# Mutations in a minibinder against a Sphingobium HK97 gp10 family phage protein

The binder covers a broad surface of its target, an HK97 gp10 family phage protein from Sphingobium: the N-terminal segment, the helical face that follows it, the edge of a β-strand and part of the C-terminal helix. The starting design is a 90-residue minibinder that lays two helices against the helical face and pairs a strand with the target's strand.

Target sequence: MKIDFSDIEFNMDEDIELTEAQLLEYVQKTTLDAQRDLILATPIRDGTARRGWVSTTPSKPYEEGVIENNVEYISSLNDGSSKQAPANFVENVVERYNQTGGE

Starting binder sequence: MPSEEDLEEVAEAFRAIRSAIKELISKGKAPTVEPLAGPPYRIIRVNVPELVREAVELMRELAERASEGGLPEPLIRYRSLLRSLERRLQ

Backbone model:
């Protein structure tokens, strides 16, 4: 069986590009989904804390997605200071996405 | 110059790695949400897992070696990496 080197090389480069695009899209989607879940887990009556979740999605493969909250008392809420959210609700949301991280 | 058999083995390795990556993505294992990084308040980072990054780098090495008529050394790393990917699919 003969293999056309130009066809093989071209297909491999295309497949790498497609794979990287899929990884980028998955990071973007995961970032937005996690942000939504963080908002939903934040005490519903604390609109300031809920609106405090800001995300930055990447535009290139292998760049990270970032979600942050700069509301100063978010740590106190995460310690369970509100009846509307248990202690460690941030970590609980993150753990749902980090199912294989314990490898 | 590599033989046709060597190039076919490289192509099969490339397809196997790509297939394992696609399956990891479809099962929701490709990127992970990292733990909170710390102060001032809360930061969550979402990254592609290191194993997936390594798999794509090996795909690049295989593609480069195939075009250059290169060595089987990437194929040795491919087998070990493929076993690791397959265990993750369990």
């Amino acid at each position: 069986m003969k293999i056309d080197f130009s066809d093989i090389e071209f297909n491999m480069d295309e497949d790498i590009e497609l794979t990287e695009a899929q990884l980028l899209e998955y990071v973007q989607k995961t970032t937005l989904d996690a942000q939504r879940d963080l908002i939903l887990a934040t005490p519903i009556r604390d609109g300031t804390a809920r609106r405090g979740w800001v995300s930055t999605t990447p535009s290139k493969p292998y760049e990270e997605g970032v979600i942050e909250n700069n509301v100063e008392y978010i740590s106190s809420l995460n310690d369970g200071s509100s009846k509307q959210a248990p202690a460690n609700f941030v970590e609980n949301v993150v753990e749902r996405y980090n199912q294989t991280g314990g490898e | 110059m590599p033989s046709e058999e060597d190039l076919e083995e490289v192509a099969e390795a490339f397809r196997a790695i790509r297939s394992a990556i696609k399956e990891l993505i479809s099962k929701g294992k490709a990127p992970t949400v990292e733990p909170l990084a710390g102060p001032p308040y809360r930061i969550i980072r979402v990254n592609v897992p290191e194993l997936v990054r390594e798999a794509v780098e090996l795909m690049r090495e295989l593609a480069e070696r195939a075009s250059e008529g290169g060595l089987p050394e990437p194929l040795i790393r491919y087998r070990s990496l493929l076993r690791s990917l397959e265990r993750r699919l369990q």

Every effect described here rests on how a structure prediction model rates the interface, so structures and outcomes alike are computed, not measured. Each variant is made from the current lead, the best design so far, and compared with it.

## V48L

V48L is predicted to leave binding essentially unchanged. Binder Val48, in the loop after the second strand, lies against target Leu23 and Tyr62. Leucine keeps both contacts and also reaches target Val27, but the added hydrophobic contact brings no evident benefit. The starting design remains the current lead.

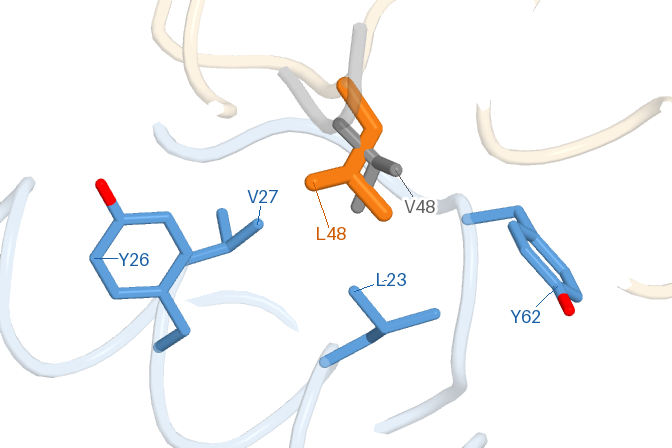
V48L, with the old side chain in gray, the new one in orange, and target Leu23, Tyr26, Val27 and Tyr62 in blue. These views use one predicted model apiece and draw its polar contacts as dashes; the description keeps to bonds found in a majority of the models.

## P31S

P31S is expected to enhance affinity. This binder loop position rests against target Tyr26 as either proline or serine. Elsewhere, binder Ile21 gains contact with target Leu23, while binder Tyr41 leaves target Glu72. The same shifts accompany V48L without benefit, so they do not explain the gain. Removing the proline ring may let the loop settle more comfortably. The variant becomes the current lead.

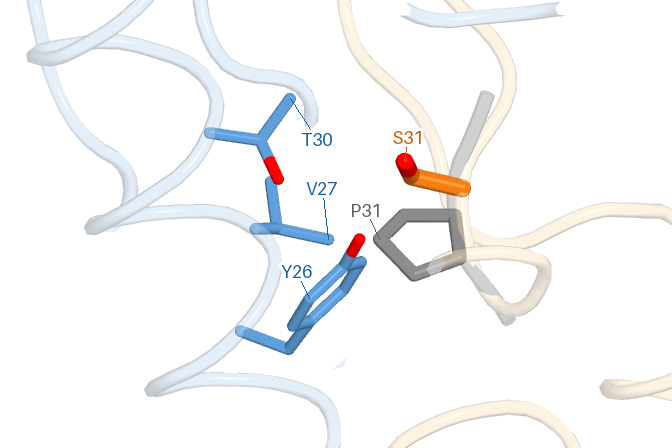
P31S beside target Tyr26, Val27 and Thr30.

## R45V and N47S

Together, R45V and N47S have little effect on predicted affinity. Both positions lie on the binder's second strand, where Arg45 forms a salt bridge with target Glu64 and Asn47 a hydrogen bond to it. Val45 still touches the glutamate and Ser47 only grazes it. Both polar bonds are gone, which suggests that they contribute little, perhaps because water competes for them. Neither mutation is kept.

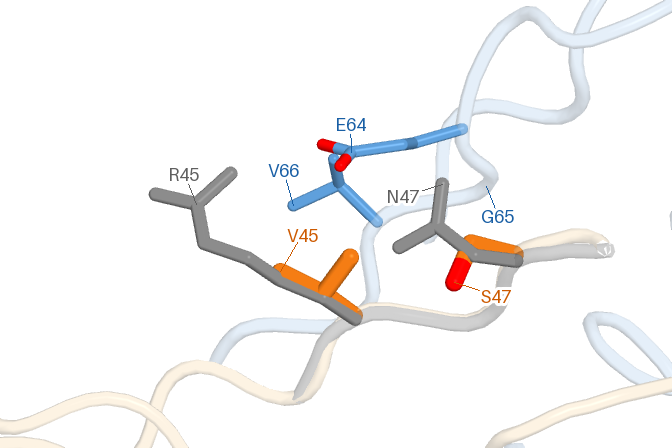
R45V and N47S alongside target Glu64, Gly65 and Val66.

## Y41Q and R53V

The variant carrying Y41Q and R53V is predicted to bind about as well as the current lead. Binder Tyr41, in a loop, only brushes target Ser75, whereas glutamine lies against target Asn70. In the binder's second helix, Val53 keeps the arginine's contact with target Tyr62 but cannot replace its hydrogen bond to that residue's backbone. The effects may be small or may cancel, and the pair is set aside.

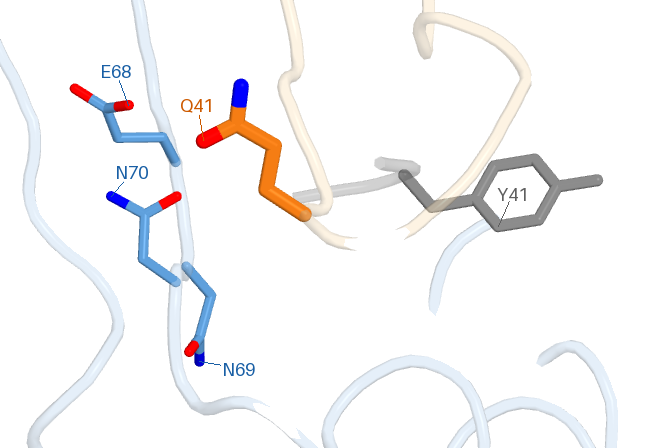
Y41Q near target Glu68, Asn69 and Asn70, with the old binder laid onto the new pose.

## E4D

No change in affinity is expected from E4D. In the current lead, Glu4 near the start of the binder's first helix has no stable partner on the target, and neither does the shorter aspartate. A new contact between binder Lys29 and target Gln99 makes no evident difference. Glu4 stays.

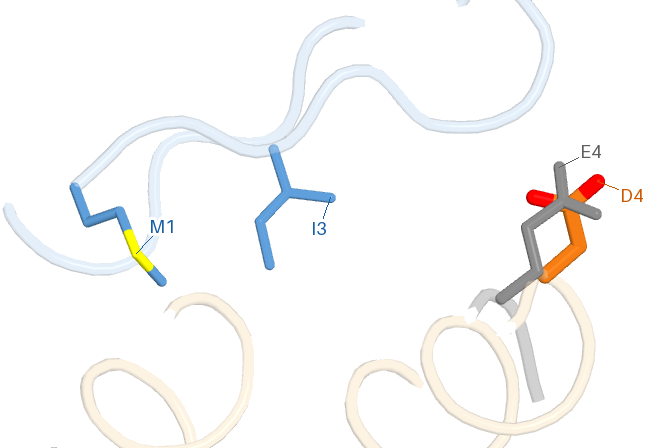
E4D with target Met1 and Ile3.

## E68Q

E68Q is neutral for predicted binding. This position in the binder's second helix makes no lasting target contact as either residue, so removing its charge probably matters little to the interface. The mutation is not carried forward.

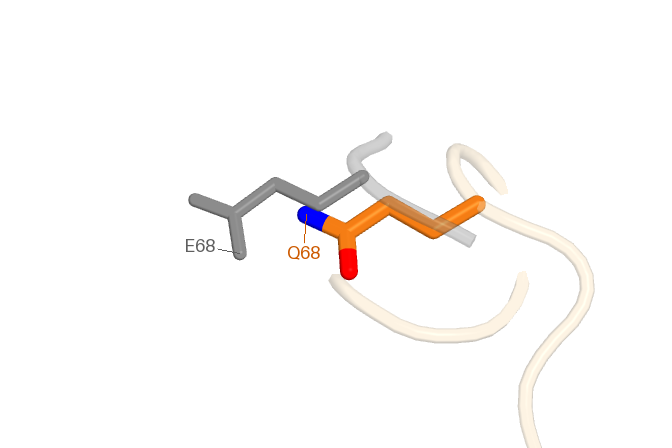
E68Q, with no target residue close enough to be drawn.

## I21S and S67D

With I21S and S67D, the design is predicted to bind far worse. Ile21, in the binder's first helix, sits against target Thr19 and Leu23, and the small, polar serine holds neither. In the second helix, binder Ser67 touches target Glu9, a contact that aspartate loses. Lost hydrophobic burial and repulsion between acidic side chains are both plausible causes, and this variant cannot separate them. Both mutations are dropped.

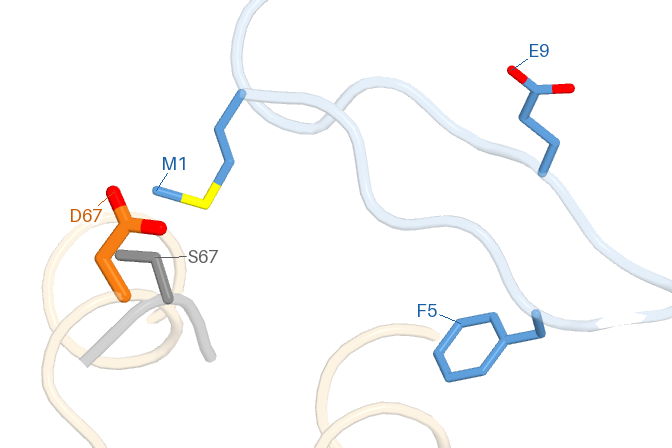
S67D with target Met1, Phe5 and Glu9.

## E8L

Predicted affinity holds steady with E8L. Glu8, in the binder's first helix, makes only marginal contact with target Ile3. Leucine settles against it, and binder Arg18 gains a hydrogen bond to target Thr19, but these additions appear too minor to matter. The current lead is unchanged.

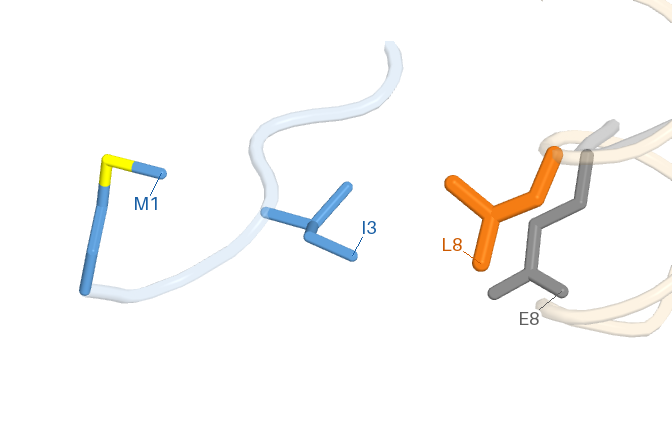
E8L beside target Met1 and Ile3.

## R42L

R42L is expected to neither enhance nor reduce affinity. Arg42, on the binder's second strand, pairs through its backbone with target Asn69 and touches target Ile74. Leucine preserves both interactions and adds target Val90. The site thus seems to accept a hydrophobic side chain and not to need the positive charge. The mutation is not adopted.

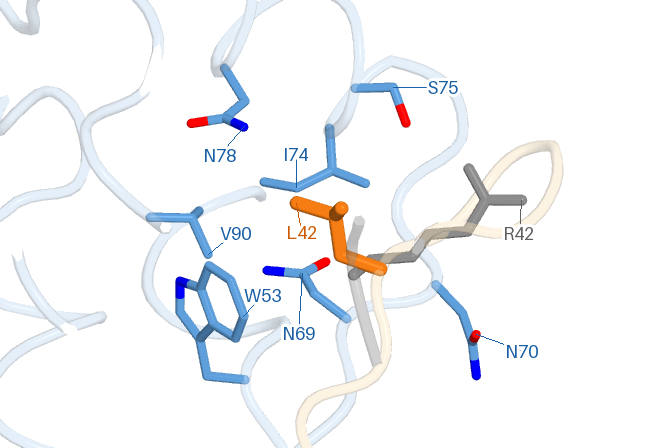
R42L among target Trp53, Asn69, Ile74, Val90 and their neighbors.

## F14P

F14P is expected to reduce affinity sharply. Phe14, in the middle of the binder's first helix, spreads across target Met12, Asp15 and Ile16. Proline still meets Met12 and Asp15 but no longer reaches Ile16. It also lacks the backbone NH needed for helical hydrogen bonding, so a strained helix may compound the loss of the aromatic ring. Phe14 is retained.

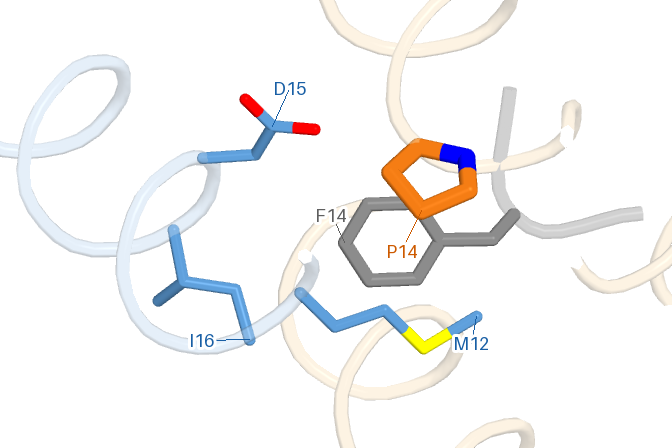
F14P facing target Met12, Asp15 and Ile16.

## V10I

The V10I variant is predicted to bind much like the current lead. Valine and isoleucine at this position in the binder's first helix both merely skim target Met12, so the extra carbon apparently finds little to bury. Val10 stays.

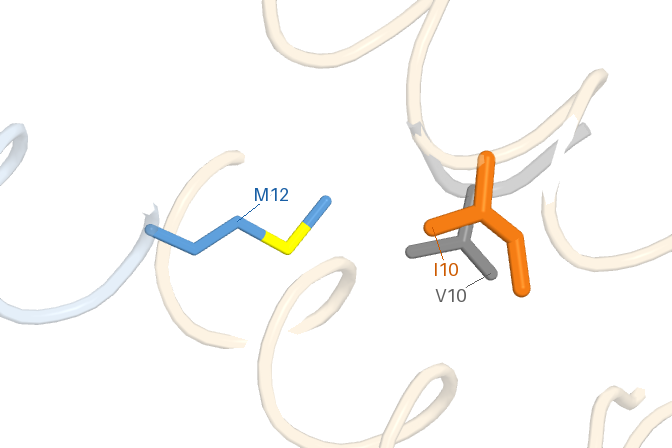
V10I next to target Met12.

## E8R and R42I

Combining E8R and R42I gives a design that is predicted to bind better. Where binder Glu8 only grazes target Ile3, Arg8 lies against target Phe5 and forms a salt bridge with target Asp7. On the binder's second strand, Ile42 keeps the backbone bond to target Asn69 and the contact with Ile74, and adds target Trp53 and Val90, although binder Ile44 gives up Trp53. Along the first helix, binder Ala11 now meets target Ile3, binder Arg15 meets target Phe10, and binder Arg18 hydrogen-bonds to target Thr19.

A positive charge plausibly suits the target's acidic N-terminal segment, and β-branched isoleucine suits both a strand and a hydrophobic patch. Neither mutation is tested alone, however, and leucine is neutral at each position, so the credit belongs to the pair. Both join P31S in the current lead.

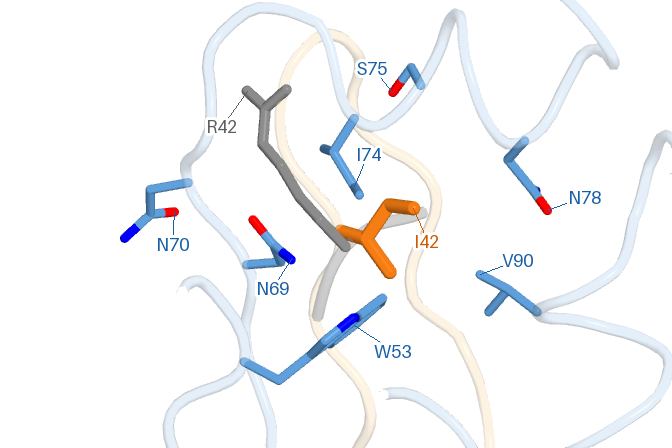
R42I among target Trp53, Asn69, Ile74, Val90 and their neighbors.

## V52F and A66Y

V52F with A66Y is expected to reduce affinity. Both place large rings on the binder's second helix. Phe52 touches target Leu23 as valine does, while Tyr66 trades alanine's contact with target Met1 for Met12. Binder Leu7 and Val10 gain contacts, but binder Ala11 and Arg15 part from target Ile3 and Phe10, and binder Arg53 loses its hydrogen bond to target Tyr62. The added bulk may shift how the helices sit. The pair is discarded.

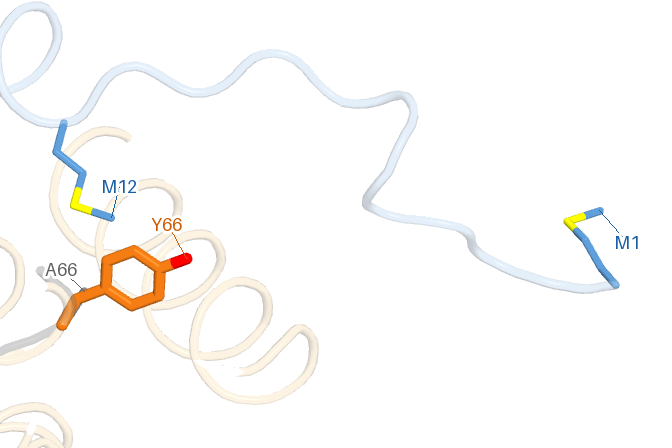
A66Y with target Met1 and Met12.

## I25Y and V56R

Much worse binding is predicted for I25Y with V56R. Ile25, in the binder's first helix, fits against target Gln22, Leu23 and Tyr26, of which tyrosine retains only Tyr26. In the second helix, Arg56 keeps valine's contact with target Glu20, adds a salt bridge to it and reaches target Tyr62. Meanwhile, binder Ala11, Arg15 and Arg18 lose their recently gained interactions. One or both larger side chains may crowd the helical interface, at a cost that the salt bridge does not repay. Neither is kept.

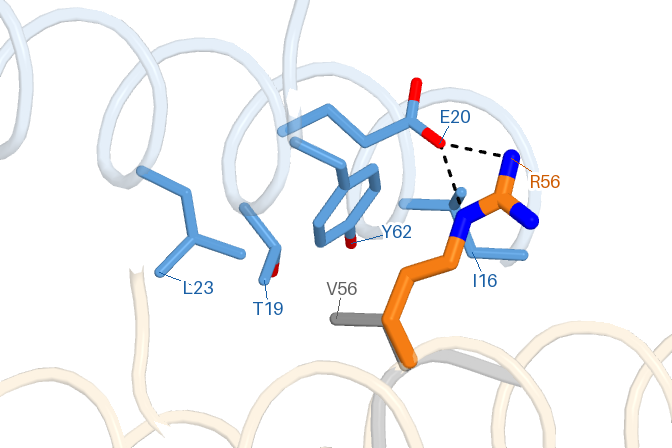
V56R among target Ile16, Thr19, Glu20, Leu23 and Tyr62.

## S67F

S67F makes no appreciable difference to expected affinity. In the current lead, Ser67 of the binder's second helix touches target Met1. Phenylalanine does the same, while binder Ala66 loses that contact. The position appears to tolerate bulk without profiting from it, and the serine stays.

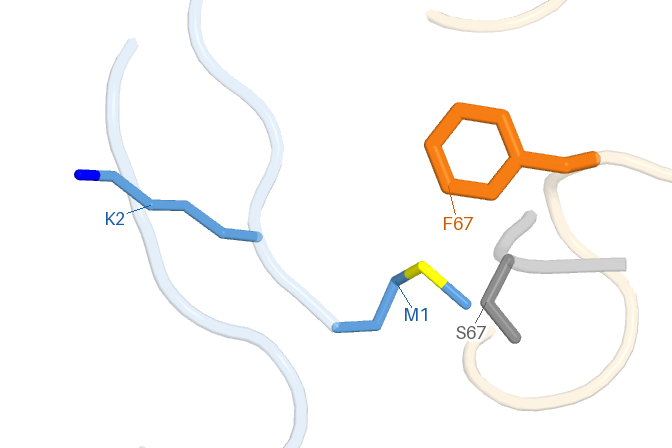
S67F near target Met1 and Lys2, with the old binder laid onto the new pose.

## G28L and Q90T

G28L and Q90T together are expected to reduce affinity greatly. Gly28, in the loop after the binder's first helix, hydrogen-bonds through its backbone to target Tyr26. Leu28 loses that bond and meets target Gln99 and Thr100 instead. Binder Lys29 picks up target Tyr26 and Tyr97, while binder Ile21 comes away from target Thr19 and Leu23.

At the binder's C-terminus, Thr90 loses only the glutamine's faint contacts with the target's tail. Glycine can adopt backbone angles that leucine disfavors, so a rearranged loop is the likelier cause, though no variant isolates it. The current lead stands.

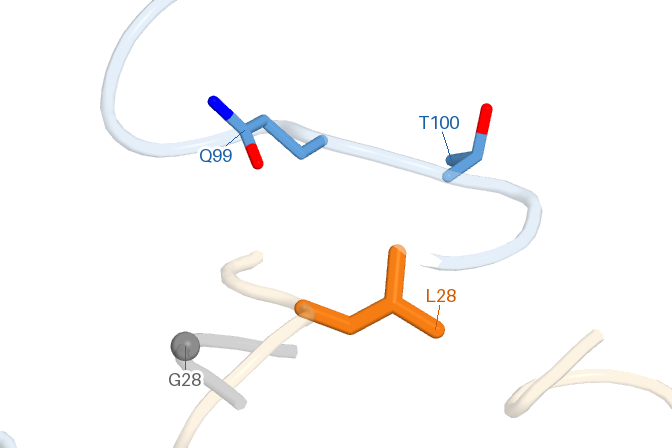
G28L near target Gln99 and Thr100, with the old binder laid onto the new pose.

## R88N

The R88N variant is predicted to bind worse. Arg88, in the binder's third helix, lightly touches target Thr100 and Gly101, and asparagine has no stable target contact. Binder Ala11 and Arg15 also lose target Ile3 and Phe10. The slight local change does not readily explain the result, although removing a positive charge may weaken attraction to this acidic target. Arg88 is retained.

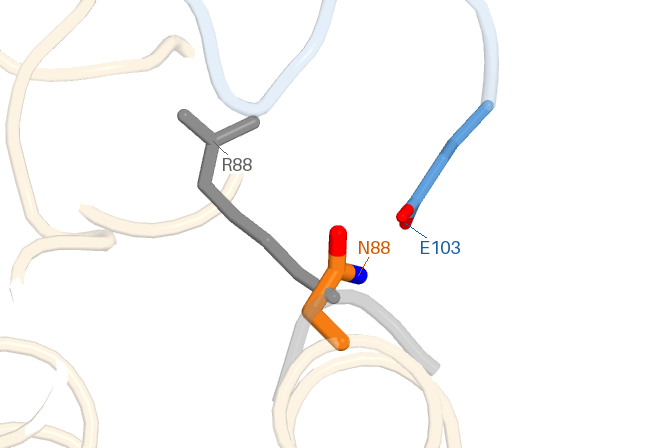
R88N with target Glu103.

## E8R, P31S and R42I in the final design

The best design overall carries E8R, P31S and R42I, and is predicted to bind far better than the starting design.

Final binder sequence: MPSEEDLREVAEAFRAIRSAIKELISKGKASTVEPLAGPPYIIIRVNVPELVREAVELMRELAERASEGGLPEPLIRYRSLLRSLERRLQ

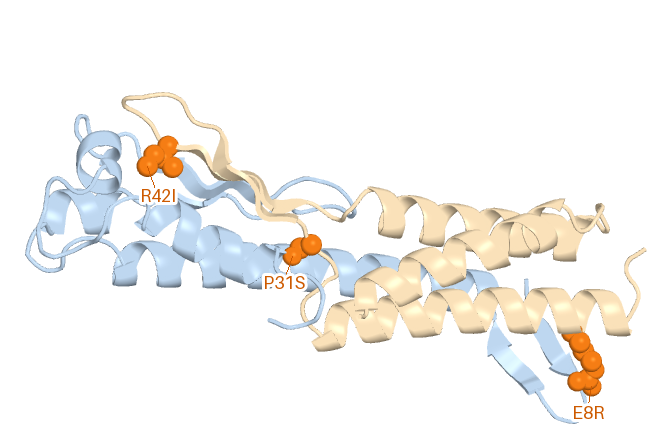
The whole final complex, with the target in pale blue, the binder in pale orange and the side chains changed by E8R, P31S and R42I as orange spheres.

The predictions favor a binder that covers the target's helical face, from Met12 to Tyr26, with well-fitted hydrophobic side chains: an aromatic ring at binder position 14, isoleucines at 21 and 25, and compact valines at 52 and 56. Apart from Phe14, the support for these comes from paired mutations. Beside target Tyr26, the favored binder loop keeps Gly28 and has serine in place of proline at 31.

On the strand, binder residues 42, 44 and 46 pair through their backbones with target Asn69, Ile67 and Gly65, and present branched hydrophobic side chains. The predictions favor Ile42 there in combination with Arg8 near target Asp7, and they favor keeping binder Arg88. Polar bonds to target Glu64 appear dispensable, and conservative changes at binder positions 4, 10 and 68 offer no predicted gain.

The changes to avoid, on these predictions, are proline at binder position 14 and, with the caution due to paired mutations, a small polar residue at 21, an acid at 67, a bulky replacement for Gly28, and large side chains at 25, 52, 56 and 66.